# Nanobody variants against replication protein RepA

The target was replication protein RepA from Candidatus Lokiarchaeota archaeon.

Target sequence: MEENRDNQKISAKRVMIKDLKKMEIGSQVQITGFVKGNIEEEKILLDDRTGEITIDIKKLKFPFKTDDLINVFAKVKPTMEGEKKLEAIFFQDMSNLNFDHFQKLYDVKKELTK

Starting nanobody, numbered sequentially along the chain: QVQLQESGGGLVQAGGSLRLSCAASGRTSSLYNMGWFRQAPGKEREFVATIILSSGSTYYTDSVKGRFTISRDNAKNTVYLQMNSLKPDDTAVYYCAAIEIVPESDDYLSITYYWGQGTQVTVSS

A model of the two together, with the target as the first chain:
Amino acid sequence: MEENRDNQKISAKRVMIKDLKKMEIGSQVQITGFVKGNIEEEKILLDDRTGEITIDIKKLKFPFKTDDLINVFAKVKPTMEGEKKLEAIFFQDMSNLNFDHFQKLYDVKKELTK
Amino acid sequence: QVQLQESGGGLVQAGGSLRLSCAASGRTSSLYNMGWFRQAPGKEREFVATIILSSGSTYYTDSVKGRFTISRDNAKNTVYLQMNSLKPDDTAVYYCAAIEIVPESDDYLSITYYWGQGTQVTVSS
Repeated sequence: MEENRDNQKISAKRVMIKDLKKMEIGSQVQITGFVKGNIEEEKILLDDRTGEITIDIKKLKFPFKTDDLINVFAKVKPTMEGEKKLEAIFFQDMSNLNFDHFQKLYDVKKELTK
Repeated sequence: QVQLQESGGGLVQAGGSLRLSCAASGRTSSLYNMGWFRQAPGKEREFVATIILSSGSTYYTDSVKGRFTISRDNAKNTVYLQMNSLKPDDTAVYYCAAIEIVPESDDYLSITYYWGQGTQVTVSS
């Protein structure tokens, strides 16, 4: 039996890119959006209609293509420049999601929790 | 909890075939995918194949494409790995794996990884 890695169970907060600056370094997030490309073959560009962000995929298999709708589980990490970056943990196929309804629910819920 | 039980391993000559099975039991309704990893002596565990349970979409590592086929039996929460044209390099312990995705709250999803105990596949020249 292989020894357990640090994260057998990973819990991640749903966030849209417009709200990502509020998340602390070390947080685990999930961002649902459309694949817009592969940058440098080690990163992807994700667009959730509130912004675009690059996500480091390192050694993970990435079987999705441009315009696929996916949910990305990622950890918020610091850059050497003191900014924040996302390092992917897991990708979920969201091709059956109605993204417009998803975004409206997100915005309504955010208003109710102010 | 989810339990995964592999079966079907064994000794086979190069060029032969084997079929591995993995049965999932327990709380299986939230499983997102099931699949296979393998680990040869002295090497890191490597991904082999996976199937997304809702869509049936399949993915394979390059070294097994065209030779291995992953499939599922919807009624039994069981996945299969059909391994054809086996090579000595396919010799490894094969582990079934599954990922569960569940809501913890309105804003949080969690991912849990489950592993089987492994089944030995040995391909002789």

All structures and binding outcomes here come from computation, and none was measured experimentally.

## Tyr108Phe + Tyr113Phe

Tyr108Phe + Tyr113Phe, both in the binder's CDR3, left predicted binding about level with the starting design, which remained the reference. Phe108 lay against target Ala12 and Lys13, as tyrosine had. Phe113 kept the backbone hydrogen bond to target Gln8 and added packing against Gln8 and Phe90. Neither hydroxyl appeared necessary.

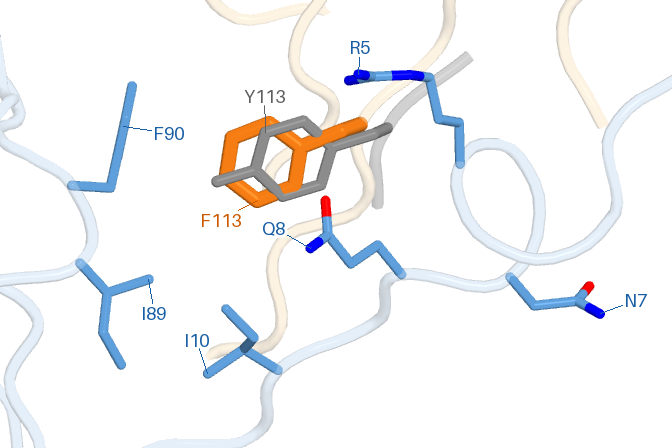
Tyr113Phe near target Gln8, Ile89 and Phe90, with the old side chain gray, the new one orange and target residues blue. Throughout, dashed lines are the polar contacts of just the one model drawn; the text counts only contacts that most of the models share.

## Ser57Arg + Leu109Asn

Ser57Arg + Leu109Asn was predicted to strengthen binding. In CDR2, Ser57 had made no stable contact, whereas the longer, positive arginine formed a salt bridge with target Asp93. In CDR3, Asn109 preserved leucine's backbone bond to target Ala12 and its packing against Gln30 and Phe73, and also hydrogen-bonded to Gln30. Either new polar interaction could explain the gain. This variant became the reference.

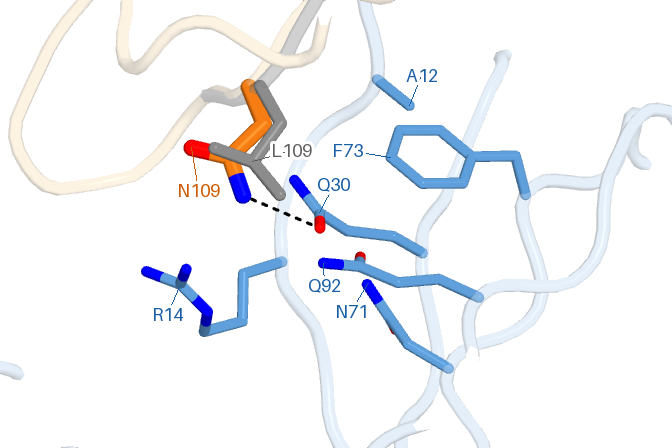
Leu109Asn among target Ala12, Gln30 and Phe73.

## Tyr32Phe + Asp107Glu + Ser110Thr

Tyr32Phe + Asp107Glu + Ser110Thr scored far below the reference, and the complex could not be modelled reliably. In the reference, CDR1 Tyr32 rested against target Phe90 and Gln92 and hydrogen-bonded to the Asp93 backbone. Asp107 paired with the target Arg14 backbone and formed a salt bridge to Lys109, while Ser110 contacted target Lys9 and Ser11. Each change was chemically modest, and the responsible one could not be identified.

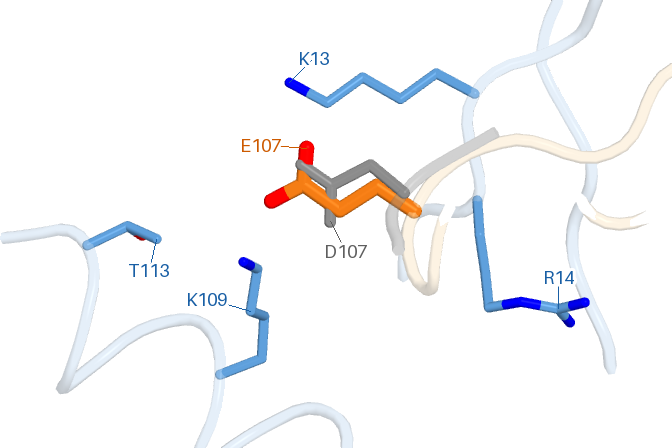
Asp107Glu beside target Lys13, Arg14 and Lys109.

## Tyr59Trp + Ile99Val + Ile111Met

Computed binding went up with Tyr59Trp + Ile99Val + Ile111Met, and all three were carried forward. In CDR2, Trp59 retained tyrosine's contact with target Pro63, added a hydrogen bond to its backbone and reached Phe64. In CDR3, the smaller Val99 still touched target Phe90. Met111 kept the backbone bond to target Ile10 and the packing against Ile10, Phe73 and Phe90, and extended to Ile89.

Flexible methionine may have filled this hydrophobic patch better, although its contribution was not isolated. Nearby, binder Ile101 gained contact with target Phe73, and Ser110 lost contact with target Ser11.

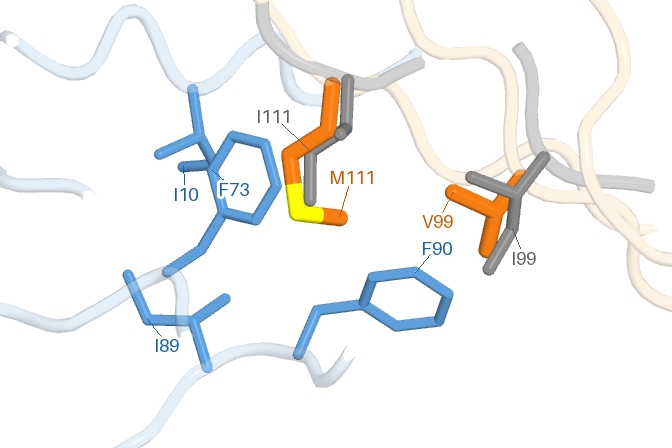
Ile111Met and Ile99Val with target Ile10, Phe73, Ile89 and Phe90.

## Ile52Leu + Tyr113Trp

Ile52Leu + Tyr113Trp made no clear difference to the prediction and was not retained. Leucine at CDR2 position 52 sat against target Asp93, just as its isomer had. Trp113 maintained the backbone bond to target Gln8, and its larger ring touched Gln8 and Ile89 without evident benefit.

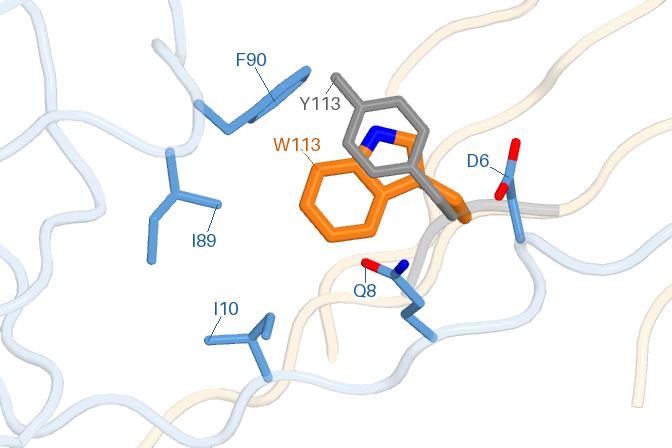
Tyr113Trp next to target Gln8, Ile89 and Phe90.

## Val99Ala + Tyr108Lys + Ser110Asn

Val99Ala + Tyr108Lys + Ser110Asn was expected to hurt binding severely and gave no dependable binding geometry. Alanine shortened the side chain that had met target Phe90, lysine replaced the ring beside target Ala12 and Lys13, and asparagine enlarged the residue against target Lys9. Lost packing or repulsion from Lys13 were plausible causes, but neither could be confirmed.

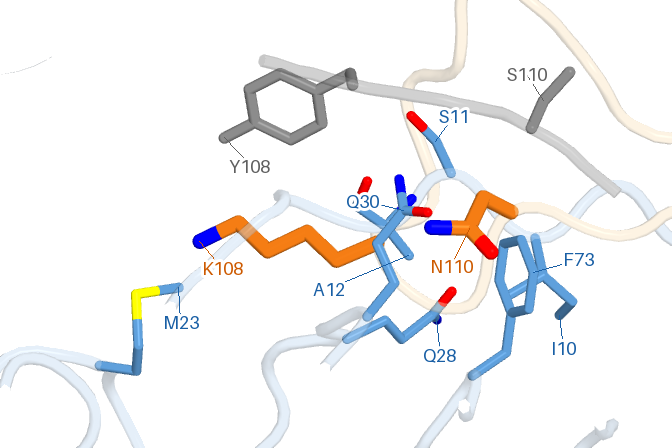
Ser110Asn and Tyr108Lys, overlaid on the reference's pose, near target Ser11, Ala12 and Gln30.

## Arg57Gly + Ile101Val + Tyr108Gly

Arg57Gly + Ile101Val + Tyr108Gly came out far behind in the prediction. Gly57 gave up arginine's salt bridges to target Asp68 and Asp93. Val101 still reached target Gln92 but no longer Phe73 or Phe90, and Gly108 only grazed the strand on which tyrosine had rested. Binder Asp106 also lost contact with target Lys109.

Removing so much side chain probably cost both charge pairing and buried surface. New contacts from binder Asn109 to target Gln30 and from Thr112 to target Lys9 did not compensate.

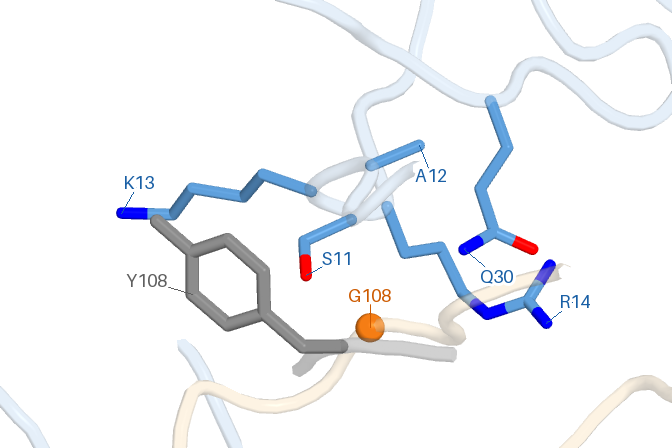
Tyr108Gly beside target Ala12, Lys13 and Arg14.

## Asn33Ile + Val99Leu + Tyr113Leu

With Asn33Ile + Val99Leu + Tyr113Leu, computed binding fell sharply and the binder's placement became uncertain. In the reference, CDR1 Asn33 brushed target Phe90, Val99 lay against the same ring, and Tyr113 bonded through its backbone to target Gln8. Isoleucine and leucine might have crowded the space around Phe90, or the ring at binder position 113 might have been missed. The variant did not distinguish these possibilities.

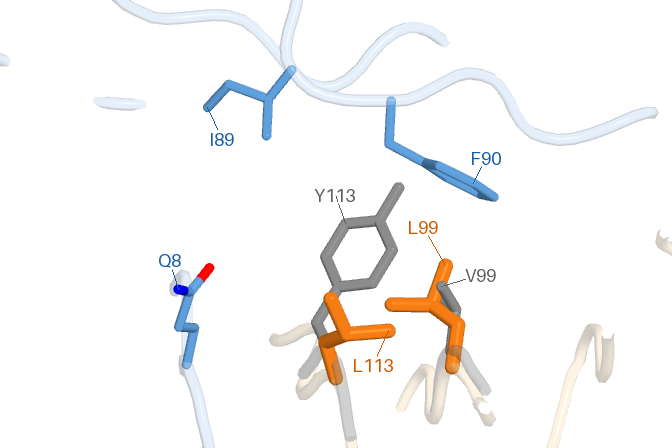
Tyr113Leu and Val99Leu with target Gln8, Ile89 and Phe90.

## Tyr32Ser + Tyr108Trp + Ser110Gln

Tyr32Ser + Tyr108Trp + Ser110Gln was predicted to weaken binding greatly. Ser32 lost the hydrogen bond to target Asp93 and made only glancing contact with Phe90 and Gln92. Trp108 covered target Ser11 as well as Ala12 and Lys13, and Gln110 stayed against Lys9.

Binder Trp59 and Thr112 gained contacts with target Lys61 and Lys9, respectively, but the salt bridge from binder Glu104 to Lys9 disappeared. Reduced packing in CDR1 and added bulk in CDR3 may both have contributed.

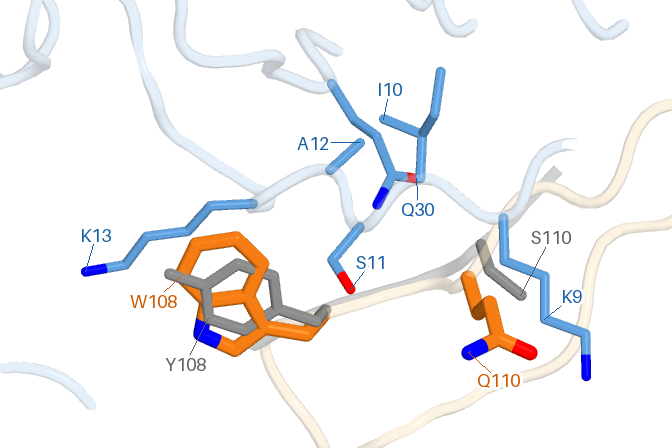
Tyr108Trp and Ser110Gln along target Lys9, Ser11, Ala12 and Lys13.

## Asn33Phe + Tyr108Asp + Tyr114Val

Asn33Phe + Tyr108Asp + Tyr114Val scored far below the reference, with no trustworthy model of the complex. It introduced a bulky ring near target Phe90 and removed the rings that had contacted target Ala12 and Lys13 (Tyr108) and Asn7 (Tyr114, also in CDR3). Aspartate could in principle have paired with Lys13, but any such attraction was insufficient to rescue the combination.

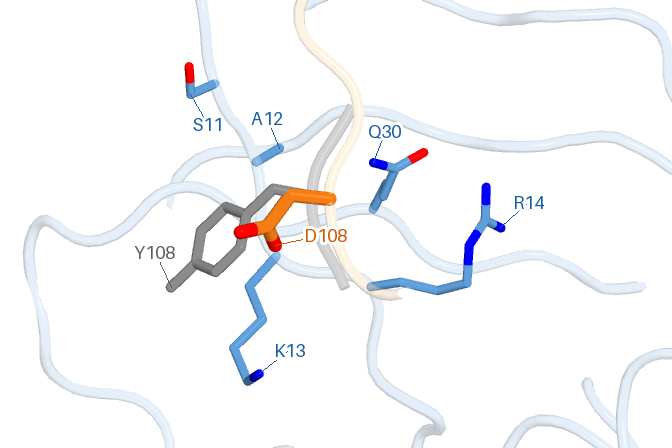
Tyr108Asp near target Ala12, Lys13 and Arg14.

## Asn109Leu + Thr112Trp

Computed binding dropped steeply for Asn109Leu + Thr112Trp. Restoring leucine preserved the backbone bond to target Ala12 and the packing against Gln30 and Phe73, but removed the hydrogen bond to Gln30. In CDR3, Thr112 had only skimmed target Asn7, Gln8 and Lys9. Tryptophan pressed against Lys9, while binder Ser110 lost its contact there. The result was consistent with a useful Asn109 amide, although the bulky indole could also have been responsible.

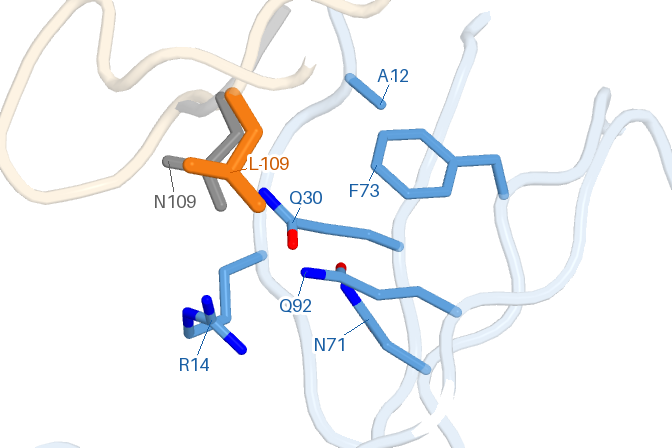
Asn109Leu among target Ala12, Gln30 and Phe73.

## Tyr32Val + Asp107Gln + Tyr113Trp

Tyr32Val + Asp107Gln + Tyr113Trp came out about even in the prediction, leaving the reference in place. Val32 retained contact with target Phe90 but lost Gln92 and the hydrogen bond to Asp93. Gln107 kept the backbone bond to target Arg14, lay along Lys13 and hydrogen-bonded to target Thr113. Binder Trp113 remained bonded to target Gln8 and touched Phe90.

Elsewhere, binder Asn33 settled against Phe90, and Arg57 exchanged its Asp93 salt bridge for a hydrogen bond to the target Pro63 backbone. Gains and losses may have cancelled, and the Tyr32 hydrogen bond appeared dispensable in this setting.

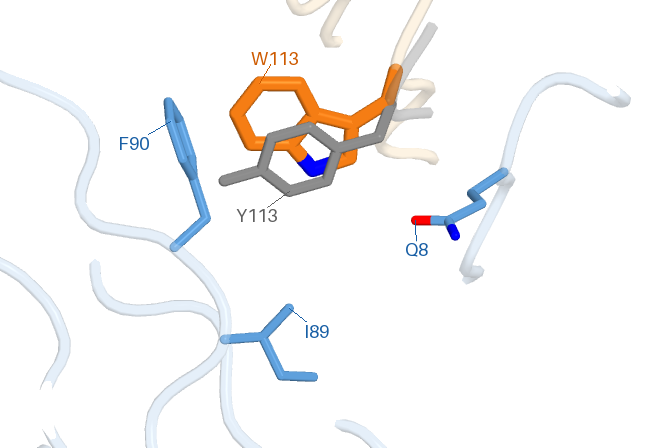
Tyr113Trp with target Gln8, Ile89 and Phe90.

## Thr58Ala + Ser105Gly + Asp107Glu

Thr58Ala + Ser105Gly + Asp107Glu was expected to help binding and became the reference. Neither CDR2 position 58 nor CDR3 position 105 contacted the target consistently, before or after. Glu107 retained the backbone bond to target Arg14 and, being one methylene longer than aspartate, lay along Lys13 and formed a salt bridge with it.

That pairing was the most direct explanation, although the other changes could have affected loop shape. The result also suggested that Asp107Glu alone had not caused the earlier drop with Tyr32Phe and Ser110Thr.

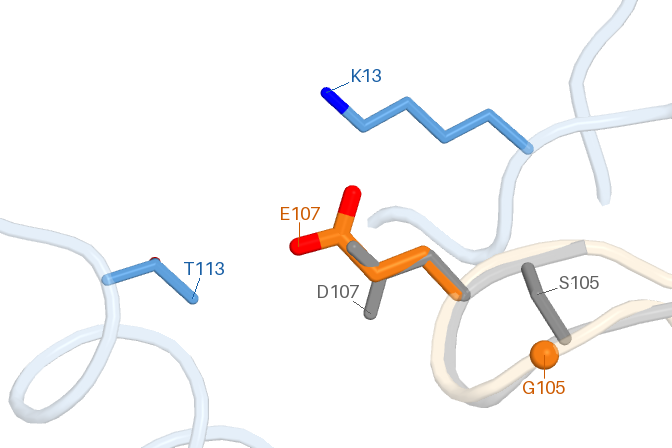
Asp107Glu and Ser105Gly near target Lys13 and Thr113.

## Ser30Asn + Glu104Arg

Ser30Asn + Glu104Arg left computed binding essentially unchanged and was not kept. CDR1 position 30 had no lasting target contact with either residue. Arg104 gave up glutamate's salt bridge to target Lys9 and hydrogen bond to Ser11, and placed a positive charge near Lys9. Binder Ser110 also lost contact with that lysine. These contacts suggested a penalty and did not explain the neutral outcome.

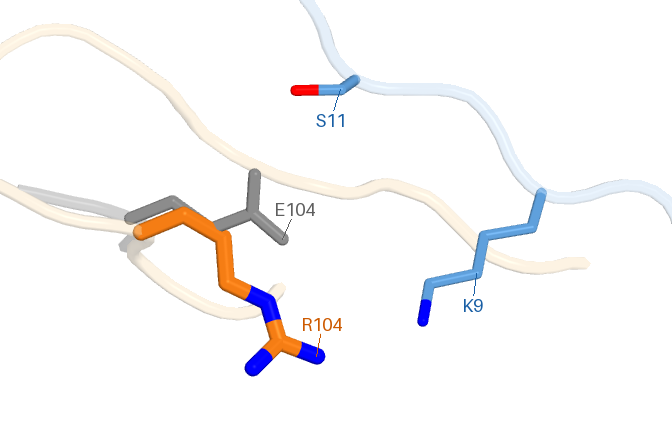
Glu104Arg beside target Lys9 and Ser11.

## Val99Gly + Tyr108Val

Val99Gly + Tyr108Val fell far behind the reference in the prediction. Gly99 lost contact with target Phe90, and Val108 touched target Ser11 and Lys13 but no longer Ala12. Binder Arg57 lost contact with target Phe64, and Glu104 lost its hydrogen bond to Ser11.

Binder Ile101 reached Phe90, Glu107 gained a salt bridge to target Lys109, and framework Lys65 was no longer close to the like-charged target Lys61. The loss of hydrophobic surface at the changed positions probably outweighed these gains.

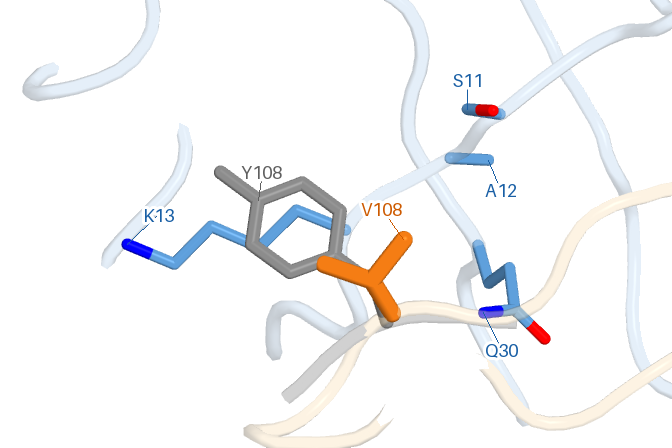
Tyr108Val near target Ser11, Ala12 and Lys13.

## Tyr108Ile + Thr112Tyr

Tyr108Ile + Thr112Tyr was predicted to weaken binding. Ile108 made only marginal contact with the target strand around Ala12 and Lys13, while Tyr112 leaned on target Lys9, which threonine had scarcely reached. Binder Ser110 replaced Glu104 as the hydrogen-bond partner of target Ser11. A branched side chain may have covered the strand less well than a flat ring, although a cost from Tyr112 could not be excluded.

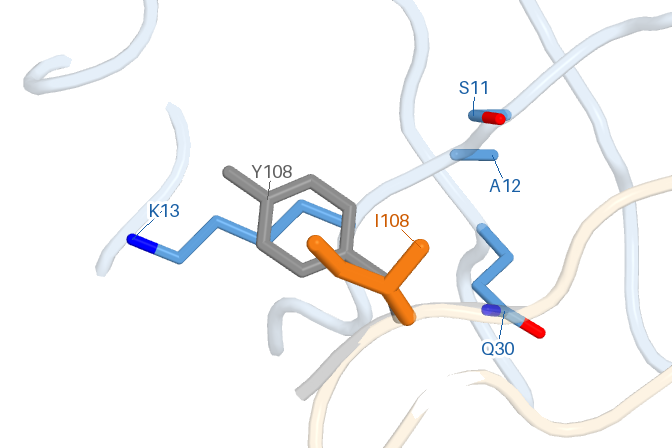
Tyr108Ile beside target Ser11, Ala12, Lys13 and Gln30.

## Final design and preferences of the target

The best design carried Ser57Arg + Thr58Ala + Tyr59Trp + Ile99Val + Ser105Gly + Asp107Glu + Leu109Asn + Ile111Met. It scored far above the starting design, and its interface was modelled with confidence.

Final sequence: QVQLQESGGGLVQAGGSLRLSCAASGRTSSLYNMGWFRQAPGKEREFVATIILSSGRAWYTDSVKGRFTISRDNAKNTVYLQMNSLKPDDTAVYYCAAVEIVPEGDEYNSMTYYWGQGTQVTVSS

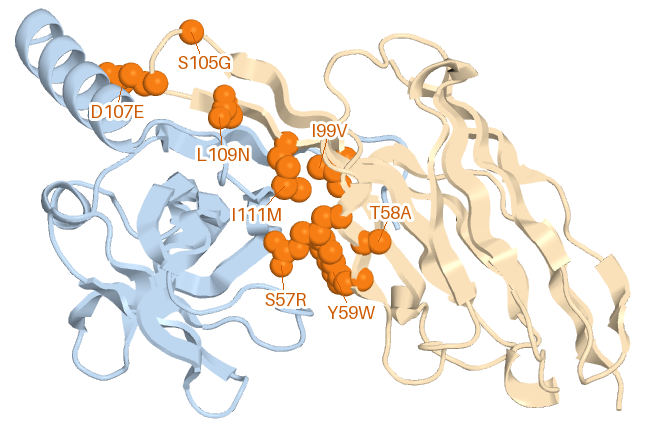
The final complex, with the target pale blue, the binder pale orange and side chains that differ from the start shown as orange spheres.

The predictions favored a CDR3 running alongside the target, with binder positions 107, 109, 111 and 113 making backbone hydrogen bonds to target Arg14, Ala12, Ile10 and Gln8, respectively. Favored side chains there were glutamate at 107 for target Lys13, asparagine at 109 for Gln30, methionine at 111 for the patch of Ile10, Phe73 and Phe90, and any of the aromatics tried at 113.

Position 108 appeared to suit tyrosine or phenylalanine, while medium-sized, branched hydrophobic residues at 99 and 101 covered target Phe90 and Phe73. In CDR2, the predictions favored Arg57 near target Asp93 and Trp59 against Pro63. Binder Tyr32 and Glu104 made specific polar contacts, but each was replaced in a variant with no net predicted loss.

Computed binding went down in every variant that put anything but tyrosine or phenylalanine at 108, replaced Ser110, moved Val99 to glycine, alanine or leucine, or introduced a large hydrophobic residue at 33 or 112. These changes were always made in combination, so the predictions argued for avoiding them without establishing the cost of each.